# Editing an antibody Fv against a clostridial helix-turn-helix protein

A lysine stands where a helix gives way to a loop in the target, a DNA-binding helix-turn-helix protein from Clostridia. Leucines flank it in the sequence, placing a positive charge beside hydrophobic side chains.

Target sequence: MNDPGKYLKSFRKQLKLGVKAVYAKTGVGDSTIRRIEEGATKYPHASQLKVLANFYGIDLIELYKAYGYLDDEDIKRKTVFFDNSELLTDEAIASIQGLINQLTEKGIQ

Starting Fv: VH: QVQLVQSGAEVKKPGASVKVSCKASGYTSPVDLDHWVRQAPGQRLEWMGDIGPDKDRAGYNQKFKGRVTITRDTSASTAYMELSSLRSEDTAVYYCARTYRLRIASWGQGTLVTVSS VL: DIVMTQSPLSLPVTPGEPASISCRSRQSLQDSFGNNYLAWYLQKPGQSPQLLIYKASNRFSGVPDRFSGSGSGTDFTLKISRVEAEDVGVYYCFQNHDDPFTFGGGTKLEIK

Predicted starting complex, target first:
């Protein structure tokens, strides 16, 4: 994604929203929105981007990558979920973690 | 998830107007748009226009040359489409549809409008 | 208006066999960010349209994975890997790139 400010503006226009209407719905100031869209704010607050992305329905991770707040290495970490894992005791979790460490041969140094 | 329920079928004479309502229930988003689409018998779907979450922002297919008016009553969770100067070729099923993240995803059941002399 | 042309107009398919539907736009549906504003809808007999694919290749929630979309720019394809009896109806491509938004002429999928 090149030019994330223009991307945000394009999305707002596709939703048929004026900057003032976005301000009314999100609390992000209309001058702040304009500066973000024009690229005048090089590093917008991550919280403001999150509010705008959630409001517009934009992929937040891709938006953060476009601003350089995340890269592919930051998001390559995979979360593995097992069925019924919420039923495990702390002791069982520790045993499973030990087995995972062994199987990966990584072991934390 | 939003459900859209439209007003009932109508029979009109040429030159009259029709106003179809579309009531939304369930979860709605402040950014969802309401679209209106019609389908004449045996024909393709035809986009008529839309209205955004900002009440003053409607868009129209110019094919209808200002005969269509789309409005929204936020307090009643209801959108309206009015088509004036009806012609026999306006006989169609009229659908309302609502976006989810700019995707037209929820559709009303359709309203048959029959225009005959 | 962006003219949308579908082929074939009628598609008889044996259950369990694949199906492929083509949609061609007279103008590019791709924006400067690489998004293709092309959707696929199914209208089953007597029903309202239902969304299958948005932005050319993304399956909408609840749509079986036997449906897939591909293509970019002006040429798009909907594929059904194994047709089931419930898949009968008319398939429409749709562009929301430029006003007025327009639909293709439809492809009627039937079981033969």
């Amino acid at each position: 994604m090149n030019d994330p400010g223009k991307y945000l503006k394009s999305f707002r226009k596709q939703l048929k929203l004026g900057v003032k209407a976005v301000y009314a719905k999100t609390g992000v100031g209309d001058s702040t929105i304009r500066r973000i869209e024009e690229g005048a704010t090089k590093y917008p607050h991550a919280s403001q981007l999150k509010v705008l992305a959630n409001f517009y329905g934009i992929d937040l991770i891709e938006l953060y990558k476009a601003y350089g707040y995340l890269d592919d290495e930051d998001i390559k970490r995979k979360t593995v979920f097992f069925d019924n894992s919420e039923l495990l005791t702390d002791e069982a979790i520790a045993s499973i973690q030990g087995l995972i460490n062994q199987l990966t041969e990584k072991g934390i140094q | 998830q939003v459900q859209l329920v439209q007003s009932g079928a109508e029979v009109k004479k040429p030159g009259a107007s029709v106003k179809v309502s579309c009531k939304a229930s369930g979860y709605t988003s402040p950014v969802d748009l309401d679209h209106w689409v019609r389908q004449a018998p045996g024909q393709r779907l035809e986009w008529m226009g839309d209205i955004g979450p900002d009440k003053d922002r409607a868009g129209y297919n110019q094919k209808f040359k200002g005969r269509v008016t789309i409005t929204r009553d936020t307090s009643a969770s209801t959108a309206y489409m009015e088509l004036s100067s009806l012609r026999s070729e306006d006989t169609a099923v009229y659908y309302c549809a609502r976006t989810y993240r700019l995707r037209i995803a929820s559709w009303g059941q359709g309203t048959l409008v029959t225009v005959s002399s | 208006d962006i003219v949308m042309t579908q082929s074939p107009l009628s598609l008889p398919v044996t259950p369990g066999e694949p199906a492929s539907i083509s949609c061609r736009s007279r103008q590019s549906l791709q924006d400067s960010f690489g998004n293709n504003y092309l959707a696929w809808y199914l209208q089953k007999p007597g029903q309202s349209p239902q969304l299958l694919i948005y932005k050319a290749s993304n399956r909408f929630s609840g749509v079986p994975d036997r449906f897939s979309g591909s293509g970019s720019g002006t040429d798009f394809t909907l594929k059904i890997s194994r047709v089931e009896a419930e898949d009968v109806g008319v398939y429409y491509c749709f562009q929301n790139h430029d006003d007025p938004f327009t639909f293709g002429g439809g492809t009627k999928l039937e079981i033969k």

All structures and binding outcomes described here were computed, and none was measured experimentally. Residues are numbered sequentially along each chain, not by an antibody scheme. Each candidate was made from, and compared with, the best design at that point, called the parent.

## Heavy Gly52Arg + light Tyr37Thr

Heavy Gly52Arg + light Tyr37Thr was predicted to diminish binding. The edits put a long, charged side chain in place of a CDR-H2 glycine and removed an aromatic ring from CDR-L1. Neither the starting Fv nor the candidate could be placed reliably on the target, so contacts could not explain the difference.

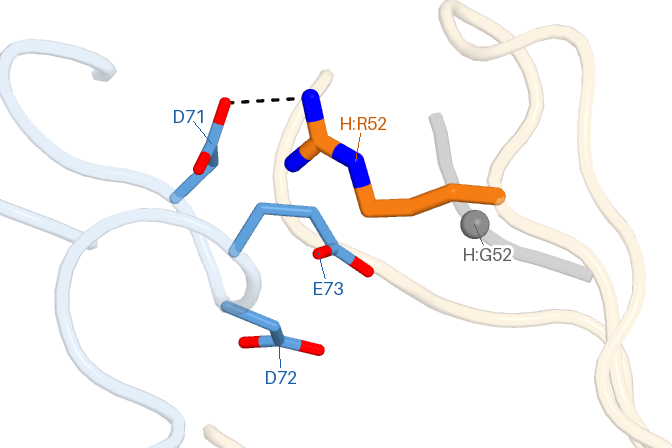
Heavy Gly52Arg near target Asp71, Asp72 and Glu73, with the parent overlaid on the candidate's pose, the old side chain gray, the new one orange and target residues blue. Throughout, dashed lines are the polar contacts of just the one model drawn; the text goes by what most predictions agree on, which may be fewer bonds.

## Heavy Leu33Ala + heavy Arg57His + light Phe33Tyr

Heavy Leu33Ala + heavy Arg57His + light Phe33Tyr gave a poorer predicted binder. CDR-H1 lost hydrophobic bulk, CDR-H2 lost an arginine's charge and a CDR-L1 ring gained a hydroxyl. The binding mode remained uncertain.

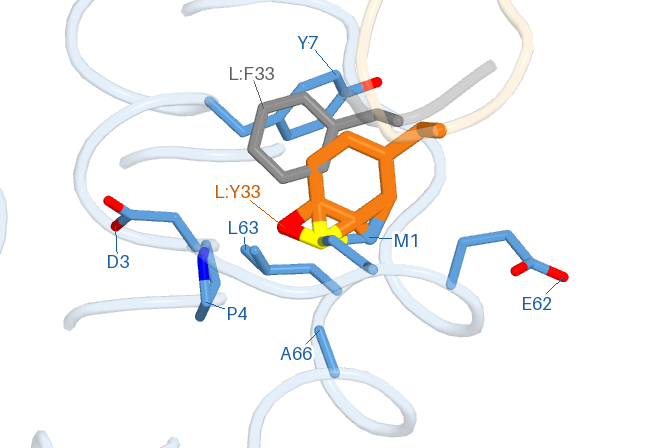
Light Phe33Tyr near target Tyr7, Glu62, Leu63 and Ala66, with the parent overlaid on the candidate's pose.

## Heavy Pro30Arg + Asp50Gln + Arg57Pro

Heavy Pro30Arg + Asp50Gln + Arg57Pro was predicted to be harmful. The edits redistributed charge, removed a backbone-restricting proline from CDR-H1 and introduced one in CDR-H2. Again there was no dependable pose to interpret.

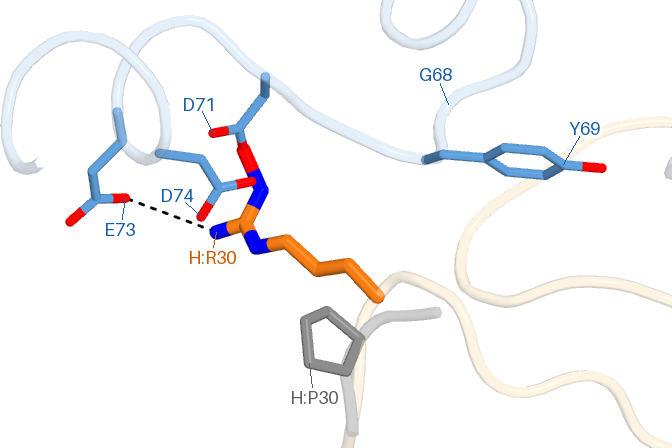
Heavy Pro30Arg near target Tyr69, Asp71, Glu73 and Asp74, with the parent overlaid on the candidate's pose.

## Light Phe33Tyr + Tyr37Phe

With light Phe33Tyr + Tyr37Phe, the Fv was predicted to bind more weakly. The pair effectively moved a hydroxyl from one CDR-L1 ring to another. Placement on the target was still unresolved, and the starting Fv remained the parent.

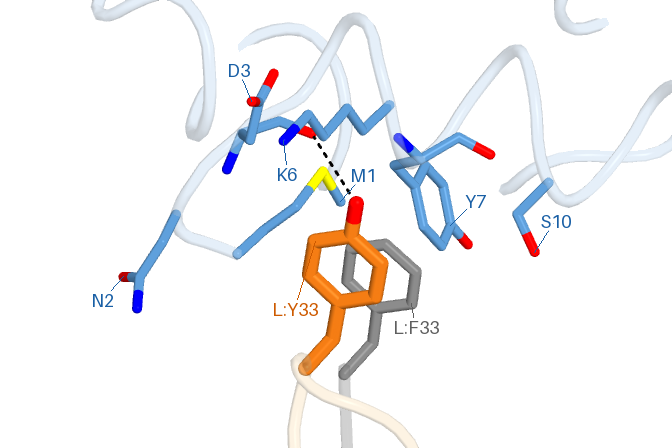
Light Phe33Tyr with target Asp3, Lys6, Tyr7 and Ser10.

## Heavy Ala58Thr + light His97Arg

Heavy Ala58Thr + light His97Arg was predicted to boost binding greatly, and both edits were carried forward. The Fv now adopted a well-defined pose, although heavy Thr58 in CDR-H2 only grazed target Lys16 and light Arg97 in CDR-L3 made no consistent contact. The benefit may have been indirect, perhaps through loop shape, and could not be assigned to either edit alone.

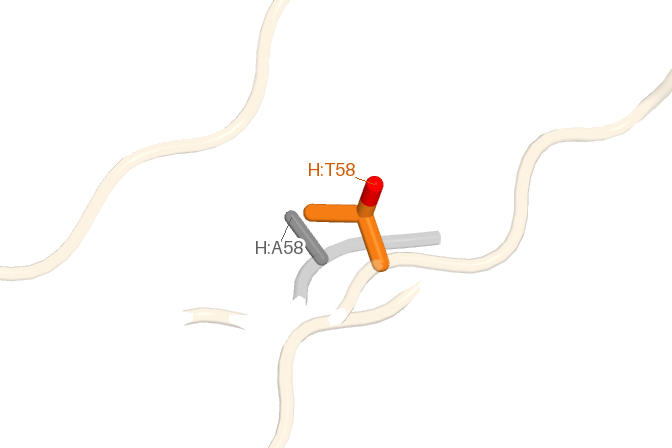
Heavy Ala58Thr, with no target residue near enough to draw.

## Heavy Leu33Ile + Asp54Asn + Gly59Pro

Heavy Leu33Ile + Asp54Asn + Gly59Pro produced a far poorer predicted binder. In the parent, heavy Leu33 lay against target Leu15 and Lys16, and heavy Gly59 brushed that lysine. Heavy Asp54 rested on target Leu17 and Ala21 and hydrogen-bonded to the backbone of target Gly18. The candidate lost this defined pose. Altered branching, the missing charge or proline's rigidity could each have been responsible.

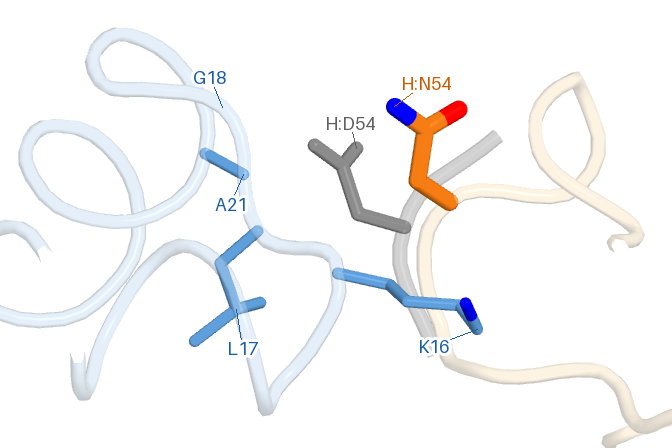
Heavy Asp54Asn overlaid on the parent's pose, with target Lys16, Leu17, Gly18 and Ala21.

## Heavy Arg57Pro + Arg101Ile + Leu102Ala

Heavy Arg57Pro + Arg101Ile + Leu102Ala was predicted to be very harmful. Heavy Arg57 had lain along target Lys16, while in CDR-H3 heavy Arg101 met target Gly57 and heavy Leu102 covered target Phe11, Gln14 and Leu15. No reliable pose survived. Alanine was plausibly too small to cover that largely hydrophobic helix face, though its effect was not isolated.

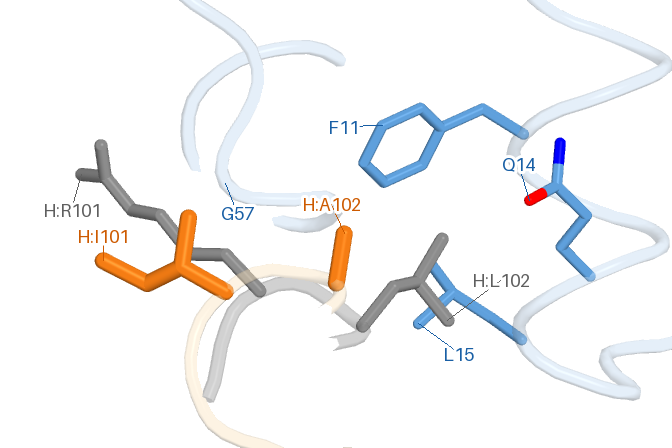
Heavy Leu102Ala + Arg101Ile overlaid on the parent's pose, with target Phe11, Gln14, Leu15 and Gly57.

## Heavy Pro30Trp + Leu33Trp + Asp54Leu

The candidate with heavy Pro30Trp + Leu33Trp + Asp54Leu was predicted to bind much more weakly. Heavy Pro30 had only skimmed target Phe55, whereas heavy Leu33 sat directly against target Leu15 and Lys16, where tryptophan may have been too large. A leucine side chain also could not reproduce the hydrogen bond from heavy Asp54 to target Gly18. The Fv's placement again became uncertain.

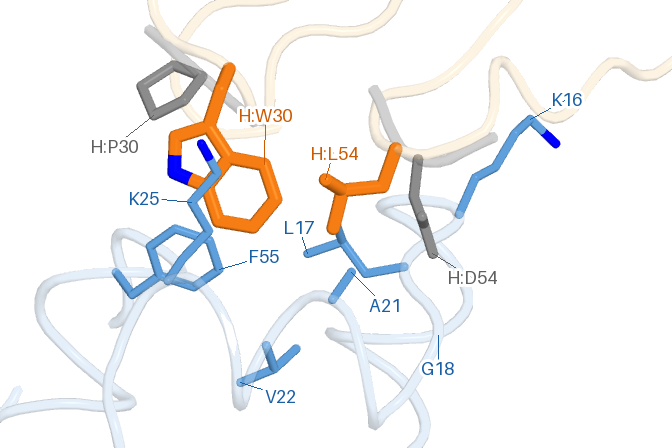
Heavy Asp54Leu + Pro30Trp overlaid on the parent's pose, with target Leu17, Gly18, Ala21, Lys25 and Phe55.

## Heavy Asp56Gly

Heavy Asp56Gly alone was predicted to diminish binding sharply. The aspartate had made no persistent target contact, so contacts did not explain why the pose became unreliable. Glycine may have loosened CDR-H2 in this parent, between the contacting heavy Asp54 and Arg57.

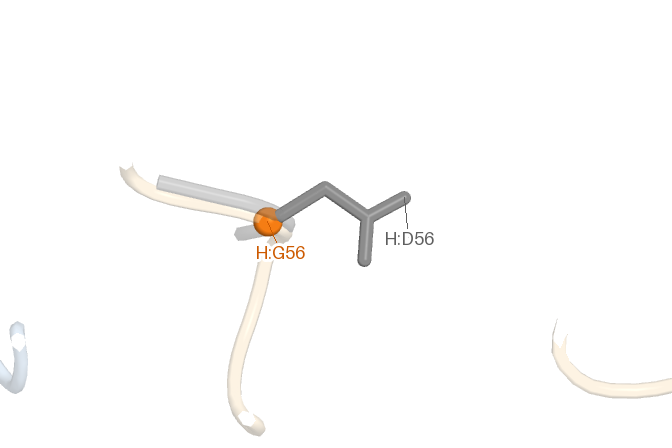
Heavy Asp56Gly, with no target residue close enough to show.

## Heavy Ser29Phe + Arg57Gln + Thr99Ser

Heavy Ser29Phe + Arg57Gln + Thr99Ser yielded a poorer predicted binder. Heavy Gln57 kept the arginine's packing against target Lys16 and added a hydrogen bond to its backbone, while heavy positions 29 and 99 stayed out of regular contact. Heavy Arg101 gained a hydrogen bond to the backbone of target Asn54 and contact with target Tyr56. These additions did not account for the decline, which showed that more contacts need not mean a better prediction.

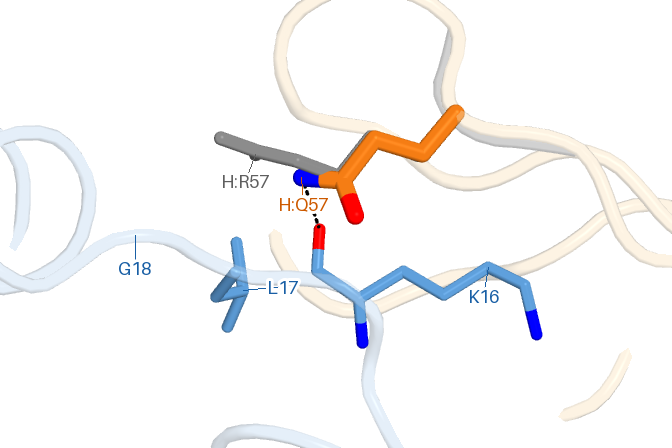
Heavy Arg57Gln with target Lys16, Leu17 and Gly18.

## Heavy Thr28Ser + light Asp99Thr

Heavy Thr28Ser + light Asp99Thr was predicted to be helpful, and this candidate became the parent. CDR-H1 lost a methyl group and CDR-L3 a negative charge. Neither position engaged the target consistently before or after, and heavy Pro53 lost its contact with target Leu17, so the interface offered no evident explanation.

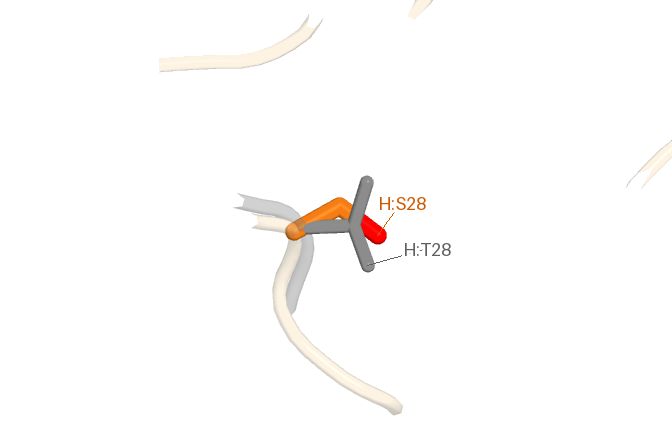
Heavy Thr28Ser, with no target residue within drawing range.

## Heavy Ser29Phe + Thr99Ser + Arg103Ile

With heavy Ser29Phe + Thr99Ser + Arg103Ile, the Fv was predicted to bind more tightly, and all three edits were kept. None of these positions held a steady contact before or after, but their neighbours gained some. Heavy Pro30 reached target Lys25, and heavy Arg101 hydrogen-bonded to the backbones of target Asn54 and Phe55. Meanwhile, light Phe33 lost contact with target Lys6, and light Tyr37 lost its hydrogen bond to target Gln14.

Heavy Ser29Phe + Thr99Ser had fared worse alongside heavy Arg57Gln, suggesting that the accompanying edit mattered, although the parents also differed.

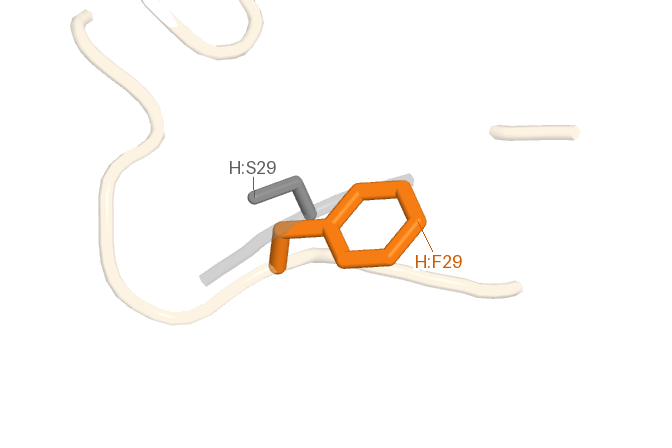
Heavy Ser29Phe, with no target residue near enough to include.

## Heavy Asp54Tyr + light Asp31Leu

Heavy Asp54Tyr + light Asp31Leu was predicted to be strongly harmful. Heavy Tyr54 still met target Leu17 and Ala21 but lacked the hydrogen bond to target Gly18, and heavy Arg57 lost its bond to the backbone of target Lys16. Light Asp31 had lain against target Tyr7, whereas the leucine merely grazed target Gln14 and light Ser32 took up contact with the tyrosine. Small polar side chains seemed better suited here, although the two edits could not be separated.

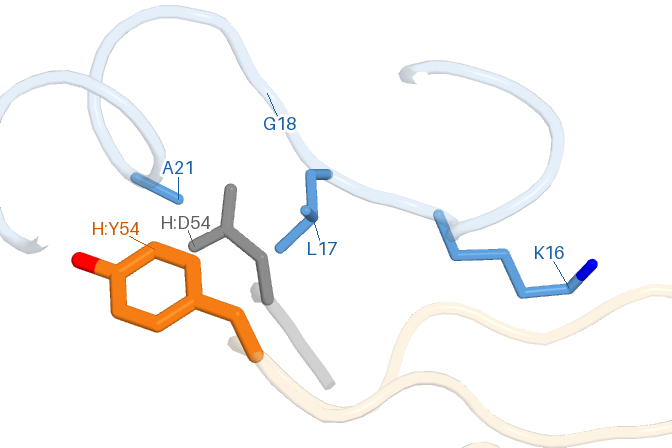
Heavy Asp54Tyr with target Lys16, Leu17, Gly18 and Ala21.

## Light Tyr37Trp

Light Tyr37Trp gave a better predicted binder and was carried forward. The tyrosine had made only glancing contact with target Tyr7, Phe11 and Gln14, while tryptophan settled against target Phe11. Its larger ring system probably covered this hydrophobic side chain more fully. Elsewhere, heavy Pro30 gained packing against target Phe55.

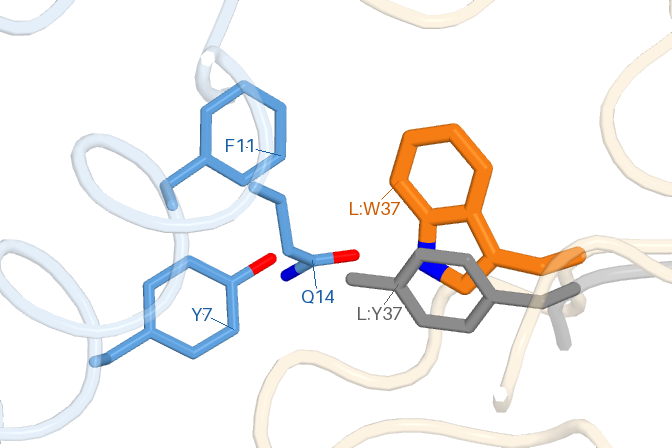
Light Tyr37Trp with target Tyr7, Phe11 and Gln14.

## Heavy Ile51Trp + Leu102Phe

Heavy Ile51Trp + Leu102Phe was predicted to diminish binding greatly. Heavy Trp51, like the isoleucine, scarcely reached target Lys16, and heavy Phe102 retained the leucine's contacts with target Phe11, Gln14 and Leu15. However, the Fv shifted, separating heavy Pro30 from target Phe55, heavy Val31 from target Leu15 and light Phe33 from target Ile58. Extra bulk at either edited position may have been accommodated at the expense of the surrounding fit.

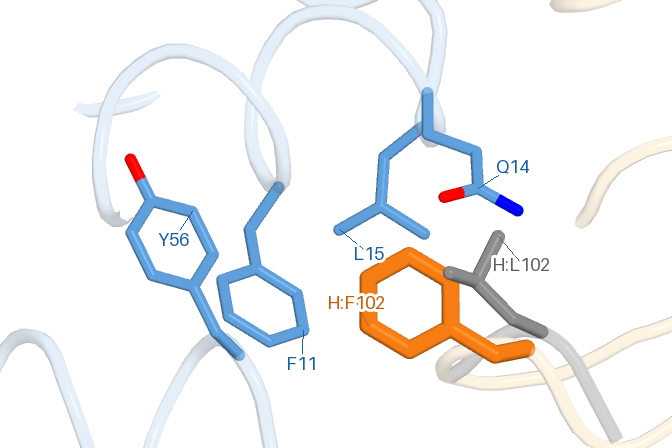
Heavy Leu102Phe with target Phe11, Gln14, Leu15 and Tyr56.

## Heavy Arg101Asn

The heavy Arg101Asn candidate was predicted to bind more weakly. Asparagine kept contact with target Gly57 but lost the packing against target Tyr56 and the hydrogen bonds to the backbones of target Asn54 and Phe55. The bond between heavy Arg57 and target Lys16 also disappeared. Exposed carbonyls at the end of a helix suit a long, positively charged donor, and asparagine probably lacked the reach.

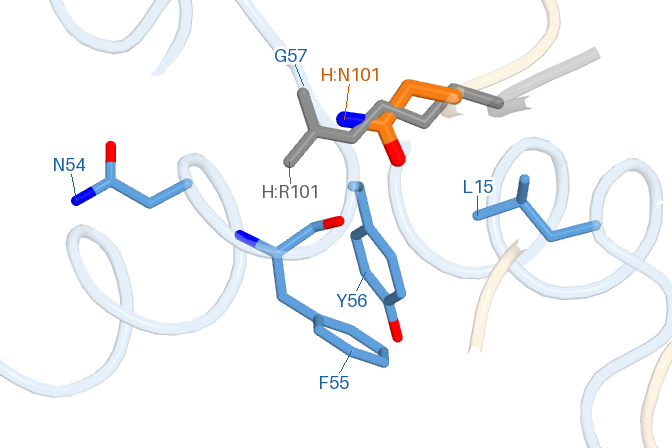
Heavy Arg101Asn with target Leu15, Asn54, Phe55, Tyr56 and Gly57.

## Heavy Pro30Glu + heavy Asp56Gly + light Asp98Glu

Heavy Pro30Glu + heavy Asp56Gly + light Asp98Glu was predicted to be harmless but brought no clear gain, so the parent was retained. Heavy Glu30 stayed against target Lys25 and formed a salt bridge with it, giving up the proline's contact with target Phe55. The other edited positions remained without steady contacts. Heavy Asp56Gly had been very damaging alone in an earlier parent, so its cost either depended on the background or was offset here.

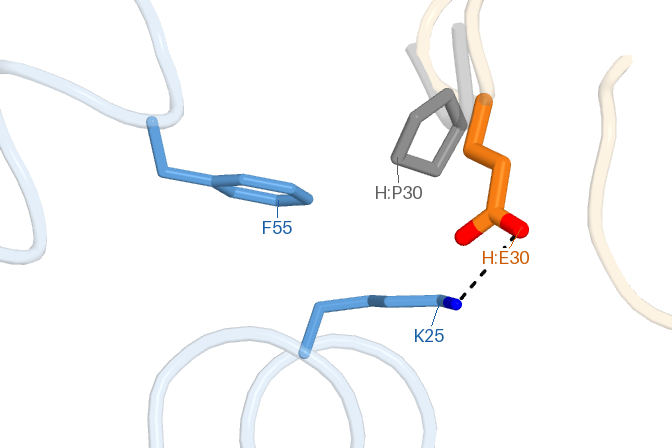
Heavy Pro30Glu with target Lys25 and Phe55.

## The final design

The light Tyr37Trp candidate was best overall and a far better predicted binder than the starting Fv, with a confidently modelled interface. It carried heavy Thr28Ser + Ser29Phe + Ala58Thr + Thr99Ser + Arg103Ile and light Tyr37Trp + His97Arg + Asp99Thr.

Final Fv: VH: QVQLVQSGAEVKKPGASVKVSCKASGYSFPVDLDHWVRQAPGQRLEWMGDIGPDKDRTGYNQKFKGRVTITRDTSASTAYMELSSLRSEDTAVYYCARSYRLIIASWGQGTLVTVSS VL: DIVMTQSPLSLPVTPGEPASISCRSRQSLQDSFGNNWLAWYLQKPGQSPQLLIYKASNRFSGVPDRFSGSGSGTDFTLKISRVEAEDVGVYYCFQNRDTPFTFGGGTKLEIK

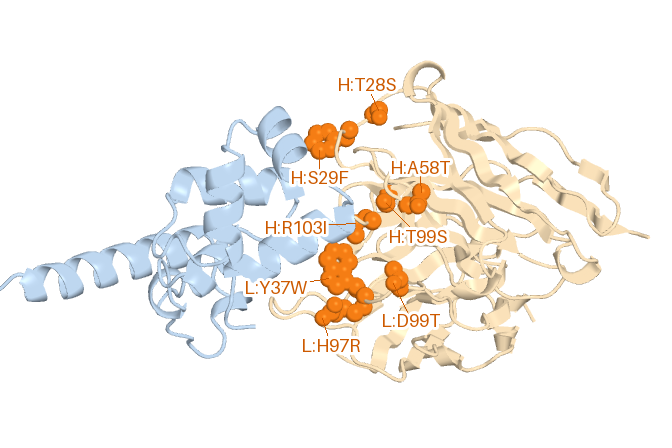
The final complex, with the target pale blue, the Fv pale orange and side chains that differ from the start as orange spheres.

## What the predictions favored

The predictions favored close hydrophobic cover of the target helix bearing Phe11 and Leu15, supplied by heavy Val31, Leu33 and Leu102 and a large aromatic ring at light position 37. Nearby, light Phe33 lay against target Tyr7, Ile58, Glu62, Leu63 and Ala66, while the small polar light Asp31 and Asn35 hydrogen-bonded to target Tyr7. Heavy Pro30 and Pro53 added compact packing against target Phe55 and Leu17, respectively.

Around target Lys16, the favored design used polar partners: heavy Asp50 for the lysine's charge, heavy Arg57 for its backbone and heavy Asp54 for the backbone of target Gly18. At heavy position 101, arginine was preferred to the shorter asparagine and reached the backbone of target Asn54 and Phe55.

The predictions disfavored combinations that replaced heavy Leu33, Asp54 or Arg57, or that shrank or enlarged heavy Leu102, although none of those edits was tested alone. Glycine at heavy position 56 was a risk. Of the retained edits, only light Tyr37Trp packed directly against the target, so the predictions also favored keeping the established contacts while varying the loop residues around them.